A binder for the resolvase HTH domain-containing protein from Enterobacterales faces an awkward chemical problem. The site consists mostly of loops, where charged side chains, hydrophobic groups and exposed backbone lie close together. Covering such a surface strips water from polar atoms, which then need new partners.

Target sequence: MVSVLSQDVRRYASNGKAKGGNDDWRTPRRMFDNLNKEFSFTIDAAATRENRVCDRYFDIASDAFAQSWQGESLFCNPPYSQISKFLKKAHEPDTGVFVVPARTQSGYWLKLVWTNSYCHEIRFLHRNVRFVPPPGVAQAVIANRAPLPVAILVYRNTPRTAEHRITVCCADTLLPLTVVNRGGKGGRPTLYDAEQIDMVVQLYEKGSTIQAIAEATGIPRSTVGRITIRL

The starting design is a helical minibinder of 88 residues: MSQVDKLAEVIQKIKNAKSDEELDDLAQEQVDVYEAFLEEEFQGFLKEGGKSKKEFREVNKGRLNEFTSFPSNLIIKVYQEIMKEEAK

Computed backbone of the complex, before any changes:
Amino acid sequence: MVSVLSQDVRRYASNGKAKGGNDDWRTPRRMFDNLNKEFSFTIDAAATRENRVCDRYFDIASDAFAQSWQGESLFCNPPYSQISKFLKKAHEPDTGVFVVPARTQSGYWLKLVWTNSYCHEIRFLHRNVRFVPPPGVAQAVIANRAPLPVAILVYRNTPRTAEHRITVCCADTLLPLTVVNRGGKGGRPTLYDAEQIDMVVQLYEKGSTIQAIAEATGIPRSTVGRITIRL
Amino acid sequence: MSQVDKLAEVIQKIKNAKSDEELDDLAQEQVDVYEAFLEEEFQGFLKEGGKSKKEFREVNKGRLNEFTSFPSNLIIKVYQEIMKEEAK
Repeated sequence: MVSVLSQDVRRYASNGKAKGGNDDWRTPRRMFDNLNKEFSFTIDAAATRENRVCDRYFDIASDAFAQSWQGESLFCNPPYSQISKFLKKAHEPDTGVFVVPARTQSGYWLKLVWTNSYCHEIRFLHRNVRFVPPPGVAQAVIANRAPLPVAILVYRNTPRTAEHRITVCCADTLLPLTVVNRGGKGGRPTLYDAEQIDMVVQLYEKGSTIQAIAEATGIPRSTVGRITIRL
Repeated sequence: MSQVDKLAEVIQKIKNAKSDEELDDLAQEQVDVYEAFLEEEFQGFLKEGGKSKKEFREVNKGRLNEFTSFPSNLIIKVYQEIMKEEAK
């Protein structure tokens, strides 16, 4: 007699003592919102009904790996145990944006990022990111989980004709701070200074208006506006 | 040895991983073993009168989510412990 999925959920949890089931840590809302302004996502490729960031989503039952991703603007914060499976299909959507740890020496980075012609952009975040705990996670677990180094990967459904576009972006606003490699496409981006962003963020969070921040810091009002709209 | 026992074994190895390279290799092994386990469970589901993979996944949705979430969270935890040790 086959157990309920071998009743091994309890066996695995007992050996590892992790019975967290549906406890997937979530993308910071601000990060998703800023990416969505740029990419207008149509689907969340790795979600549940409860944690989805798009109305349309794949969950474990619908099985993203059995579905076509063609025609989508796809957002994906994949579970770490499944990253390589998701990236193997990243060439299918019109655009696919993946939030992954910046473990650049790993085998999947070599095969699916560095040497994969469908990966057009790599955006490294300038600070580690704290992902959002799901409801009900014990405070001790939250306190023990350090922020992670993150890269944002942008795939297209056609191979690139130049090297990757590689940038470093502000972890809080996703504004570009520097260009490591332009790739073959696009003009020169407007670059931002991380210390200026920090000053604007600090003053804005204390209640200062865009005008007051610009006057106090000497940062152009339009720049202050571009920063604050991402907060 | 059953696929569930192989999966339990890989989980134990992940808990004890001491380097990022070892953890990366084990994470890939976990994917392979997990896929084999699910295929075995699906074949059993069909043998007992189940109709399709879609039905199998829907009926088992909560447990399948746990099978994905648990190793994912474990890998993150172990990775962070390795990074803490290397920073000393």

All structures and binding outcomes here come from computation, and none has been measured. Each variant is made from the running best, initially the starting design, and compared with it. Substitutions are always in the binder.

## Variant 1: L7R

L7, on helix 1, rests against target Y12. Replacing it with arginine is predicted to weaken binding greatly, and the variant cannot be placed reliably on the target. A likely reason is that leucine gives the aromatic ring a compact nonpolar partner, whereas arginine brings a charge that is costly to bury.

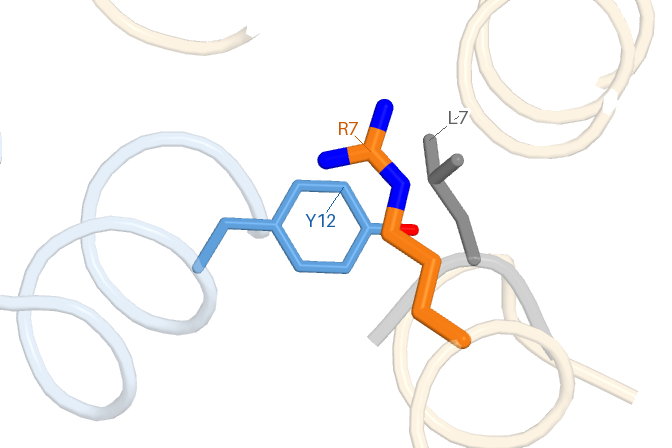
L7R laid onto the earlier design's pose, with the old side chain in gray, the new one in orange and target Y12 in blue. Each close-up shows one of several predicted models, with close polar atoms joined by dashes; a bond that most other predictions lack is treated as absent in the text.

## Variant 2: E35Y

E35, on helix 2, lies against target K85 and forms a salt bridge with it. With tyrosine here, the design ranks lower, and its binding geometry is uncertain. Tyrosine could cover the lysine's hydrocarbon stem but cannot balance its charge, so the missing ion pair probably matters.

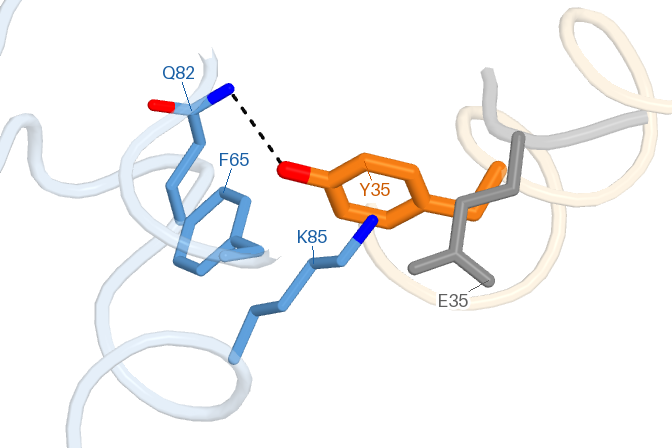
E35Y with target F65, Q82 and K85.

## Variant 3: R57Y, N65H and Q80N

All three positions are on helix 3. R57 forms a salt bridge with target D63, touches target A61 and hydrogen-bonds to the backbone of target I60, a residue that binder N65 also contacts. Q80 meets target A146 and L148, hydrogen-bonding to the backbone of the former.

Computed binding goes down, and no dependable pose emerges. Losing the arginine's charge or shortening the glutamine could be responsible, but the three effects cannot be separated.

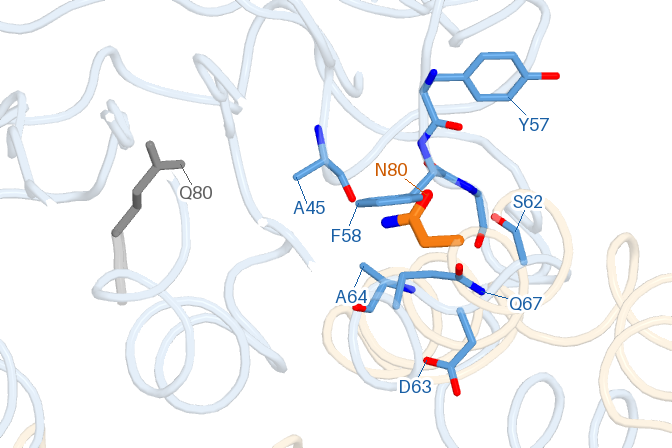
Q80N laid onto the earlier design's pose, with target residues including Y57, F58, D59 and D63.

## Variant 4: V4A, A27T and E66R

V4, on helix 1, contacts target D8 and Y12, and its backbone hydrogen-bonds to that tyrosine. A27, on helix 2, has no consistent partner, while E66, on helix 3, grazes target V9 and N22. The combination is computed to be strongly unfavorable. With three simultaneous changes and no trustworthy complex to inspect, no single substitution can take the blame.

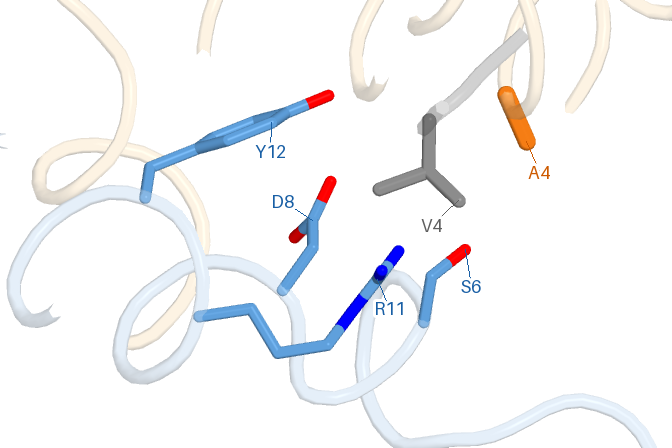
V4A laid onto the earlier design's pose, with target S6, D8, R11 and Y12.

## Variant 5: D20F

D20, on helix 2, makes a salt bridge with target R103 and a hydrogen bond with target Q105. Phenylalanine is predicted to weaken binding, and leaves the binder's placement unresolved. Its ring can reproduce neither bond, which suggests that this patch prefers a small acidic partner.

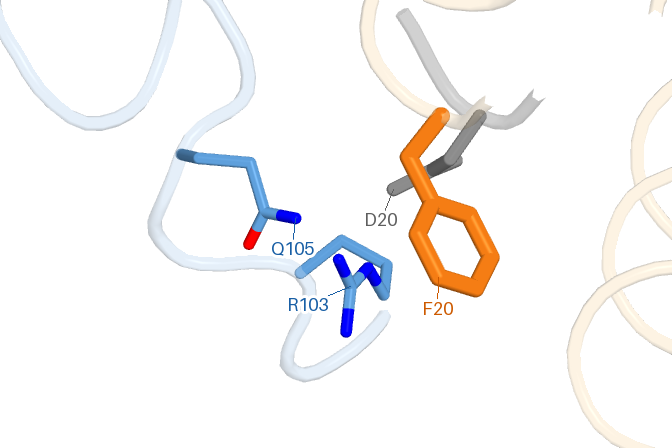
D20F with target R103 and Q105.

## Variant 6: K77E

K77, on helix 3, makes no lasting contact with the target. Reversing its charge is predicted to strengthen binding greatly, and this variant becomes the running best.

E77 lies against target A18 and hydrogen-bonds to the backbone of target G20. A carboxylate can accept a bond from a backbone NH, as lysine cannot, and it probably also suits a loop carrying target K17 and K19. Helix 1 contacts change too: binder L7 gains target V9, and binder I11 and K15 engage target A13, while binder A8 loses its backbone hydrogen bond to target Y12. The benefit may therefore extend beyond one side chain.

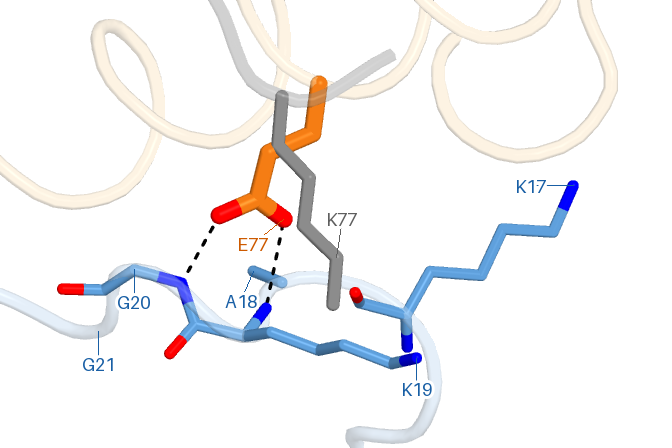
K77E with the target loop from K17 to G21.

## Variant 7: Q28T

Q28, on helix 2, hydrogen-bonds to target S84. The threonine variant ranks far lower. T28 finds no stable partner, presumably because it is too short to span the gap, polar though it is. Binder Q30 gains a hydrogen bond to the backbone of target S81, but binder K15 and K61 lose their packing against target K17 and I60, respectively.

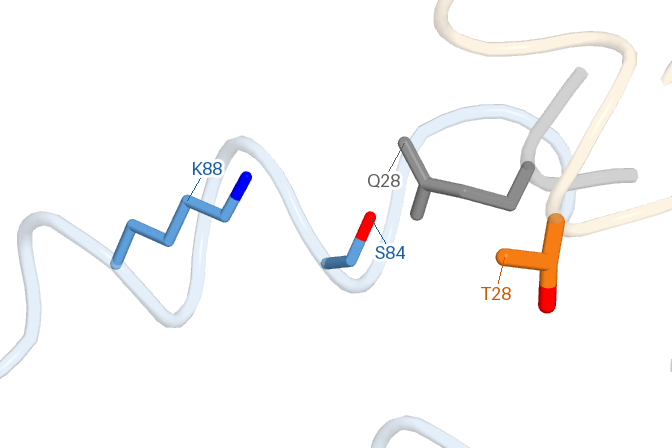
Q28T with target S84 and K88.

## Variant 8: T68Y

T68, on helix 3, touches target P79 and uses its own backbone to hydrogen-bond to target S81. With tyrosine, computed binding is about the same, so T68 stays.

Y68 keeps both interactions and also reaches target I60 and Q82. Elsewhere, binder Q30 gains a hydrogen bond to the backbone of target S81, and binder S69 loses one to target D24. The gains and the loss may simply cancel.

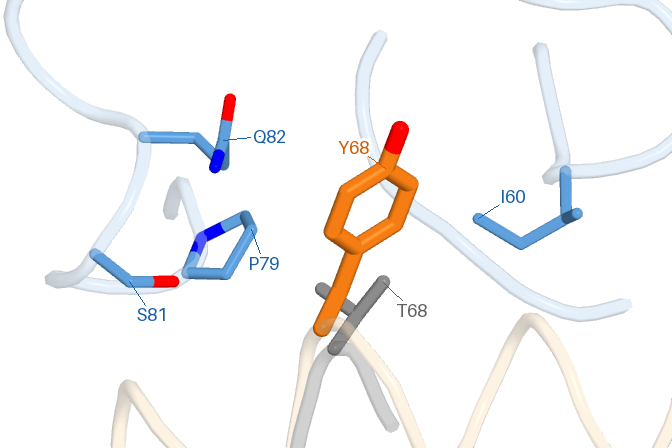
T68Y with target I60, P79, S81 and Q82.

## Variant 9: E66Y

In the running best, E66 contacts target N22 and sits near the like charge of target D8. Tyrosine is computed to be strongly unfavorable, with no well-defined complex. Removing a repulsion might be expected to help, so the contacts do not explain this result. Perhaps the ring is too bulky beside the target loop.

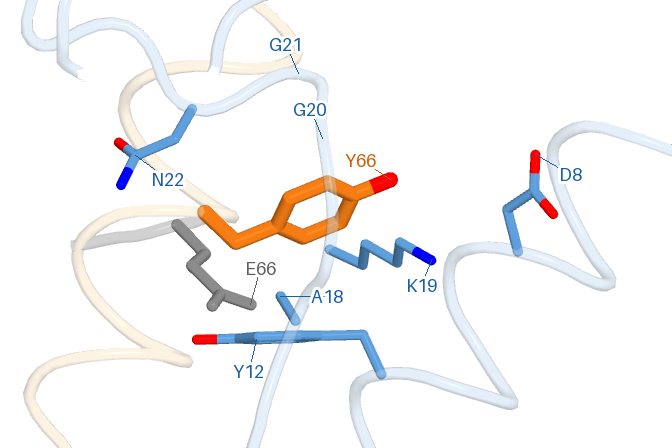
E66Y with target D8, Y12 and the loop from A18 to N22.

## Variant 10: K61V, P71N and L74W

On helix 3, K61 forms a salt bridge with target D59 and lies across target I60 and A61. P71 only brushes target S81, as L74 does target K17 and A18. Computed binding goes down sharply, and the pose becomes uncertain. The lost charge pair, altered backbone preferences without proline, and crowding by tryptophan are all plausible causes.

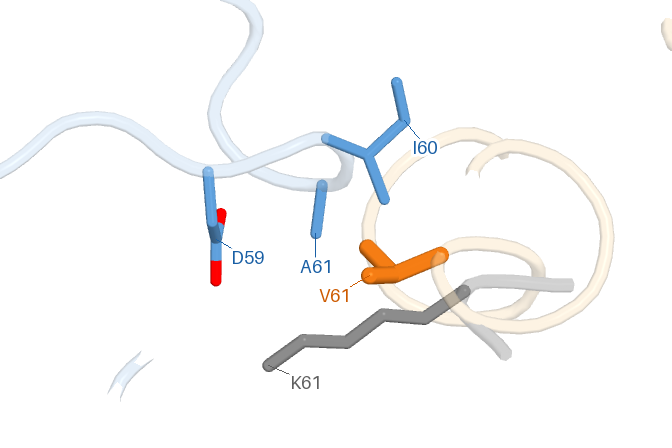
K61V laid onto the earlier design's pose, with target D59, I60 and A61.

## Variant 11: Q12L

Q12, on helix 1, rests against target A13. The leucine variant ranks about level with the running best and is not carried forward. L12 makes only glancing contact with that alanine, suggesting that neither the amide nor close packing at this position contributes much.

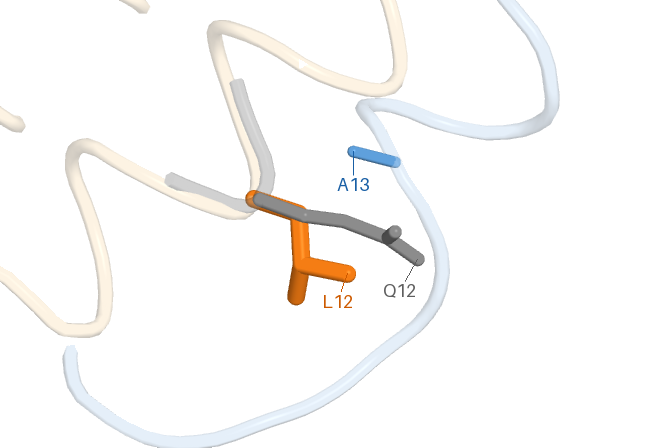
Q12L with target A13.

## Variant 12: Q28Y, E66L and I76E

Q28 hydrogen-bonds to target S84, and E66 lies by target D8 and N22. I76, on helix 3, nestles among target Y80, R145 and L148. Together the substitutions are predicted to weaken binding greatly, and no reliable arrangement is found.

Putting a carboxylate against aromatic and aliphatic groups is probably costly, even with an arginine nearby. However, positions 28 and 66 are each sensitive to substitution alone, so I76E need not be the cause.

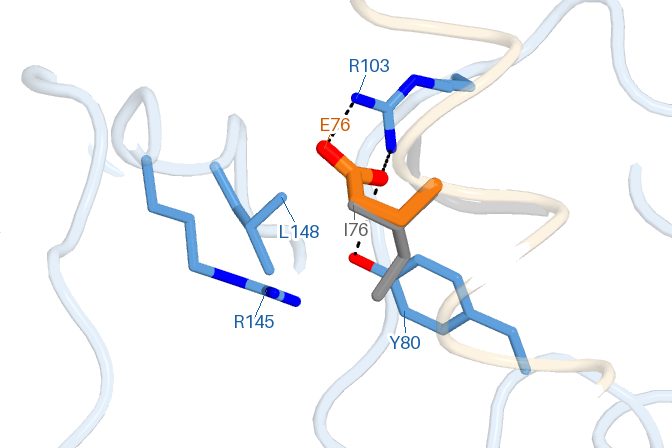
I76E with target Y80, R103, R145 and L148.

## Variant 13: E21N

E21, on helix 2, has no persistent target contact. Asparagine is computed to be favorable, and E21N joins K77E in the running best. N21 just grazes target Q105, too little to explain the gain. One possibility is that removing a charge beside binder D20 and D24 eases repulsion within this acidic stretch of helix.

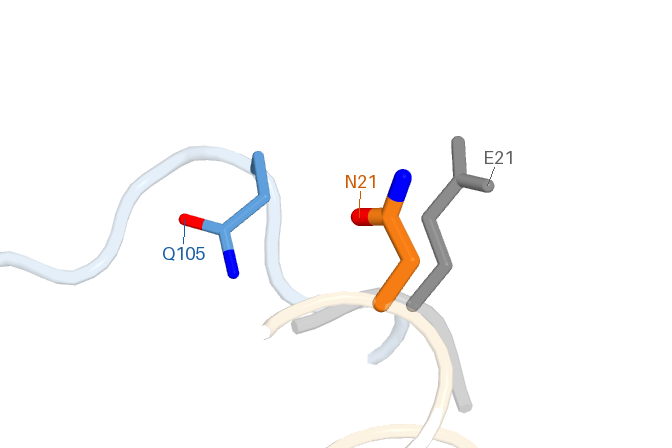
E21N with target Q105.

## Variant 14: K15Q, D20H and N73F

K15, on helix 1, hydrogen-bonds to the backbone of target Y12 and A13, and D20 pairs with target R103 and Q105. N73, on helix 3, hydrogen-bonds to target R145 and to the backbone of target G20, G21 and D23.

The variant ranks far lower and has no convincing pose. Phenylalanine cannot replace an amide that both donates and accepts hydrogen bonds, though the loss of two charged side chains may contribute as well.

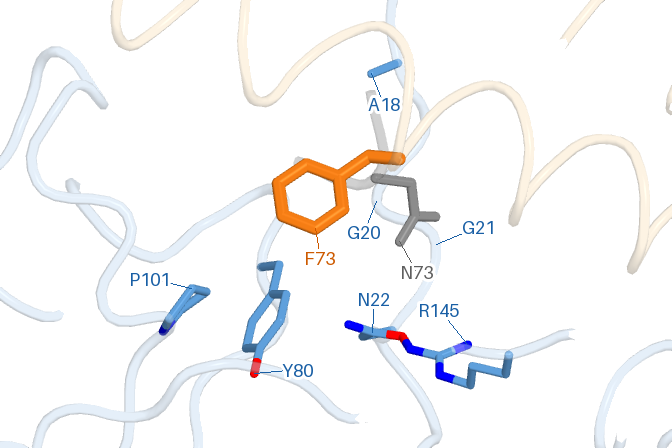
N73F with target residues including G20, G21, N22, Y80 and R145.

## Variant 15: K84E

K84, near the end of helix 3, has no regular partner on the target. With glutamate, computed binding goes down. E84 has no partner either, but binder V31 and L74 lose contact with target K85 and A18, respectively. The effect seems indirect, perhaps because negative charge is less suited to a helix's C-terminal end.

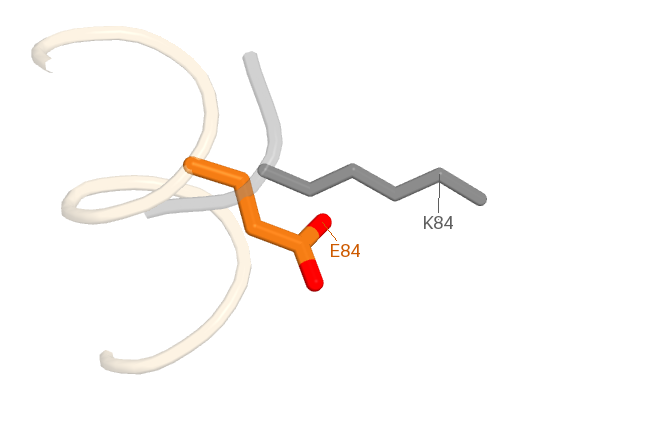
K84E, with no target residue close enough to be drawn.

## Variant 16: V4A, V31Q and G44L

V4 now contacts target S6, V9 and R10. On helix 2, V31 touches target K85, while G44 has no consistent contact. The combination is predicted to strengthen binding and becomes the running best.

Q31 keeps the contact with target K85, adds target Q82 and hydrogen-bonds to target S84. A4 only skims the valine's former partners, and L44 lightly meets target M1, V2 and S3. Among other shifts, binder D24 gains a hydrogen bond to target Q105, binder K15 loses one to target Y12, and binder E66 is no longer close to target D8. Glutamine's polar reach is an appealing explanation, but no variant isolates it. V4A also occurs in the strongly unfavorable variant 4, showing how little a grouped result says about one member.

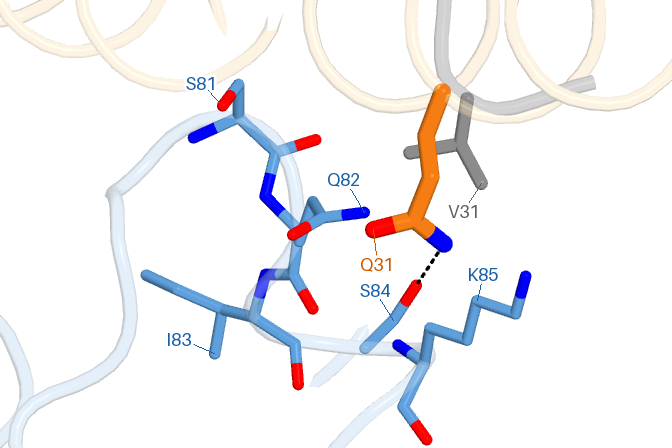
V31Q with target S81, Q82, I83, S84 and K85.

## What the predictions favor

Variant 16 is the overall best. It carries V4A, E21N, V31Q, G44L and K77E, ranks far higher than the start, and has a confidently predicted interface.

Its sequence: MSQADKLAEVIQKIKNAKSDNELDDLAQEQQDVYEAFLEEEFQLFLKEGGKSKKEFREVNKGRLNEFTSFPSNLIIEVYQEIMKEEAK

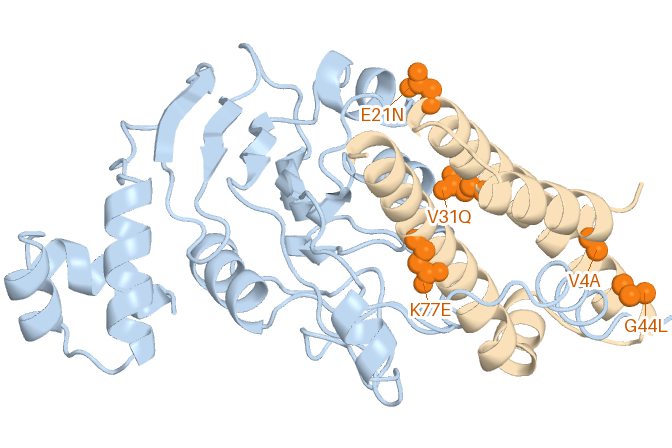
The whole final complex, with the target in pale blue, the binder in pale orange and side chains that differ from the start as orange spheres.

The predictions favor polar side chains with the right reach and charge. Single substitutions support glutamate at binder position 77 for the target backbone around G20, glutamine at 28 for target S84, and acids at 20 and 35 for target R103 and K85. They also favor glutamate over tyrosine at 66 and, outside the main contacts, asparagine at 21 and lysine at 84 over glutamate.

Grouped substitutions give less direct support to amides at binder positions 31, 73 and 80, and to basic residues at 57 and 61 facing target D63 and D59. Nonpolar side chains appear to suit position 7, against target V9 in the final complex, and, more tentatively, position 76, against target Y80 and L148. Positions 12 and 68 tolerate the replacements tried, without predicted gain.

The changes to avoid, on these predictions, are putting charge into the nonpolar contacts, shortening a side chain that must span a hydrogen bond, and trading a well-paired polar group for an aromatic ring.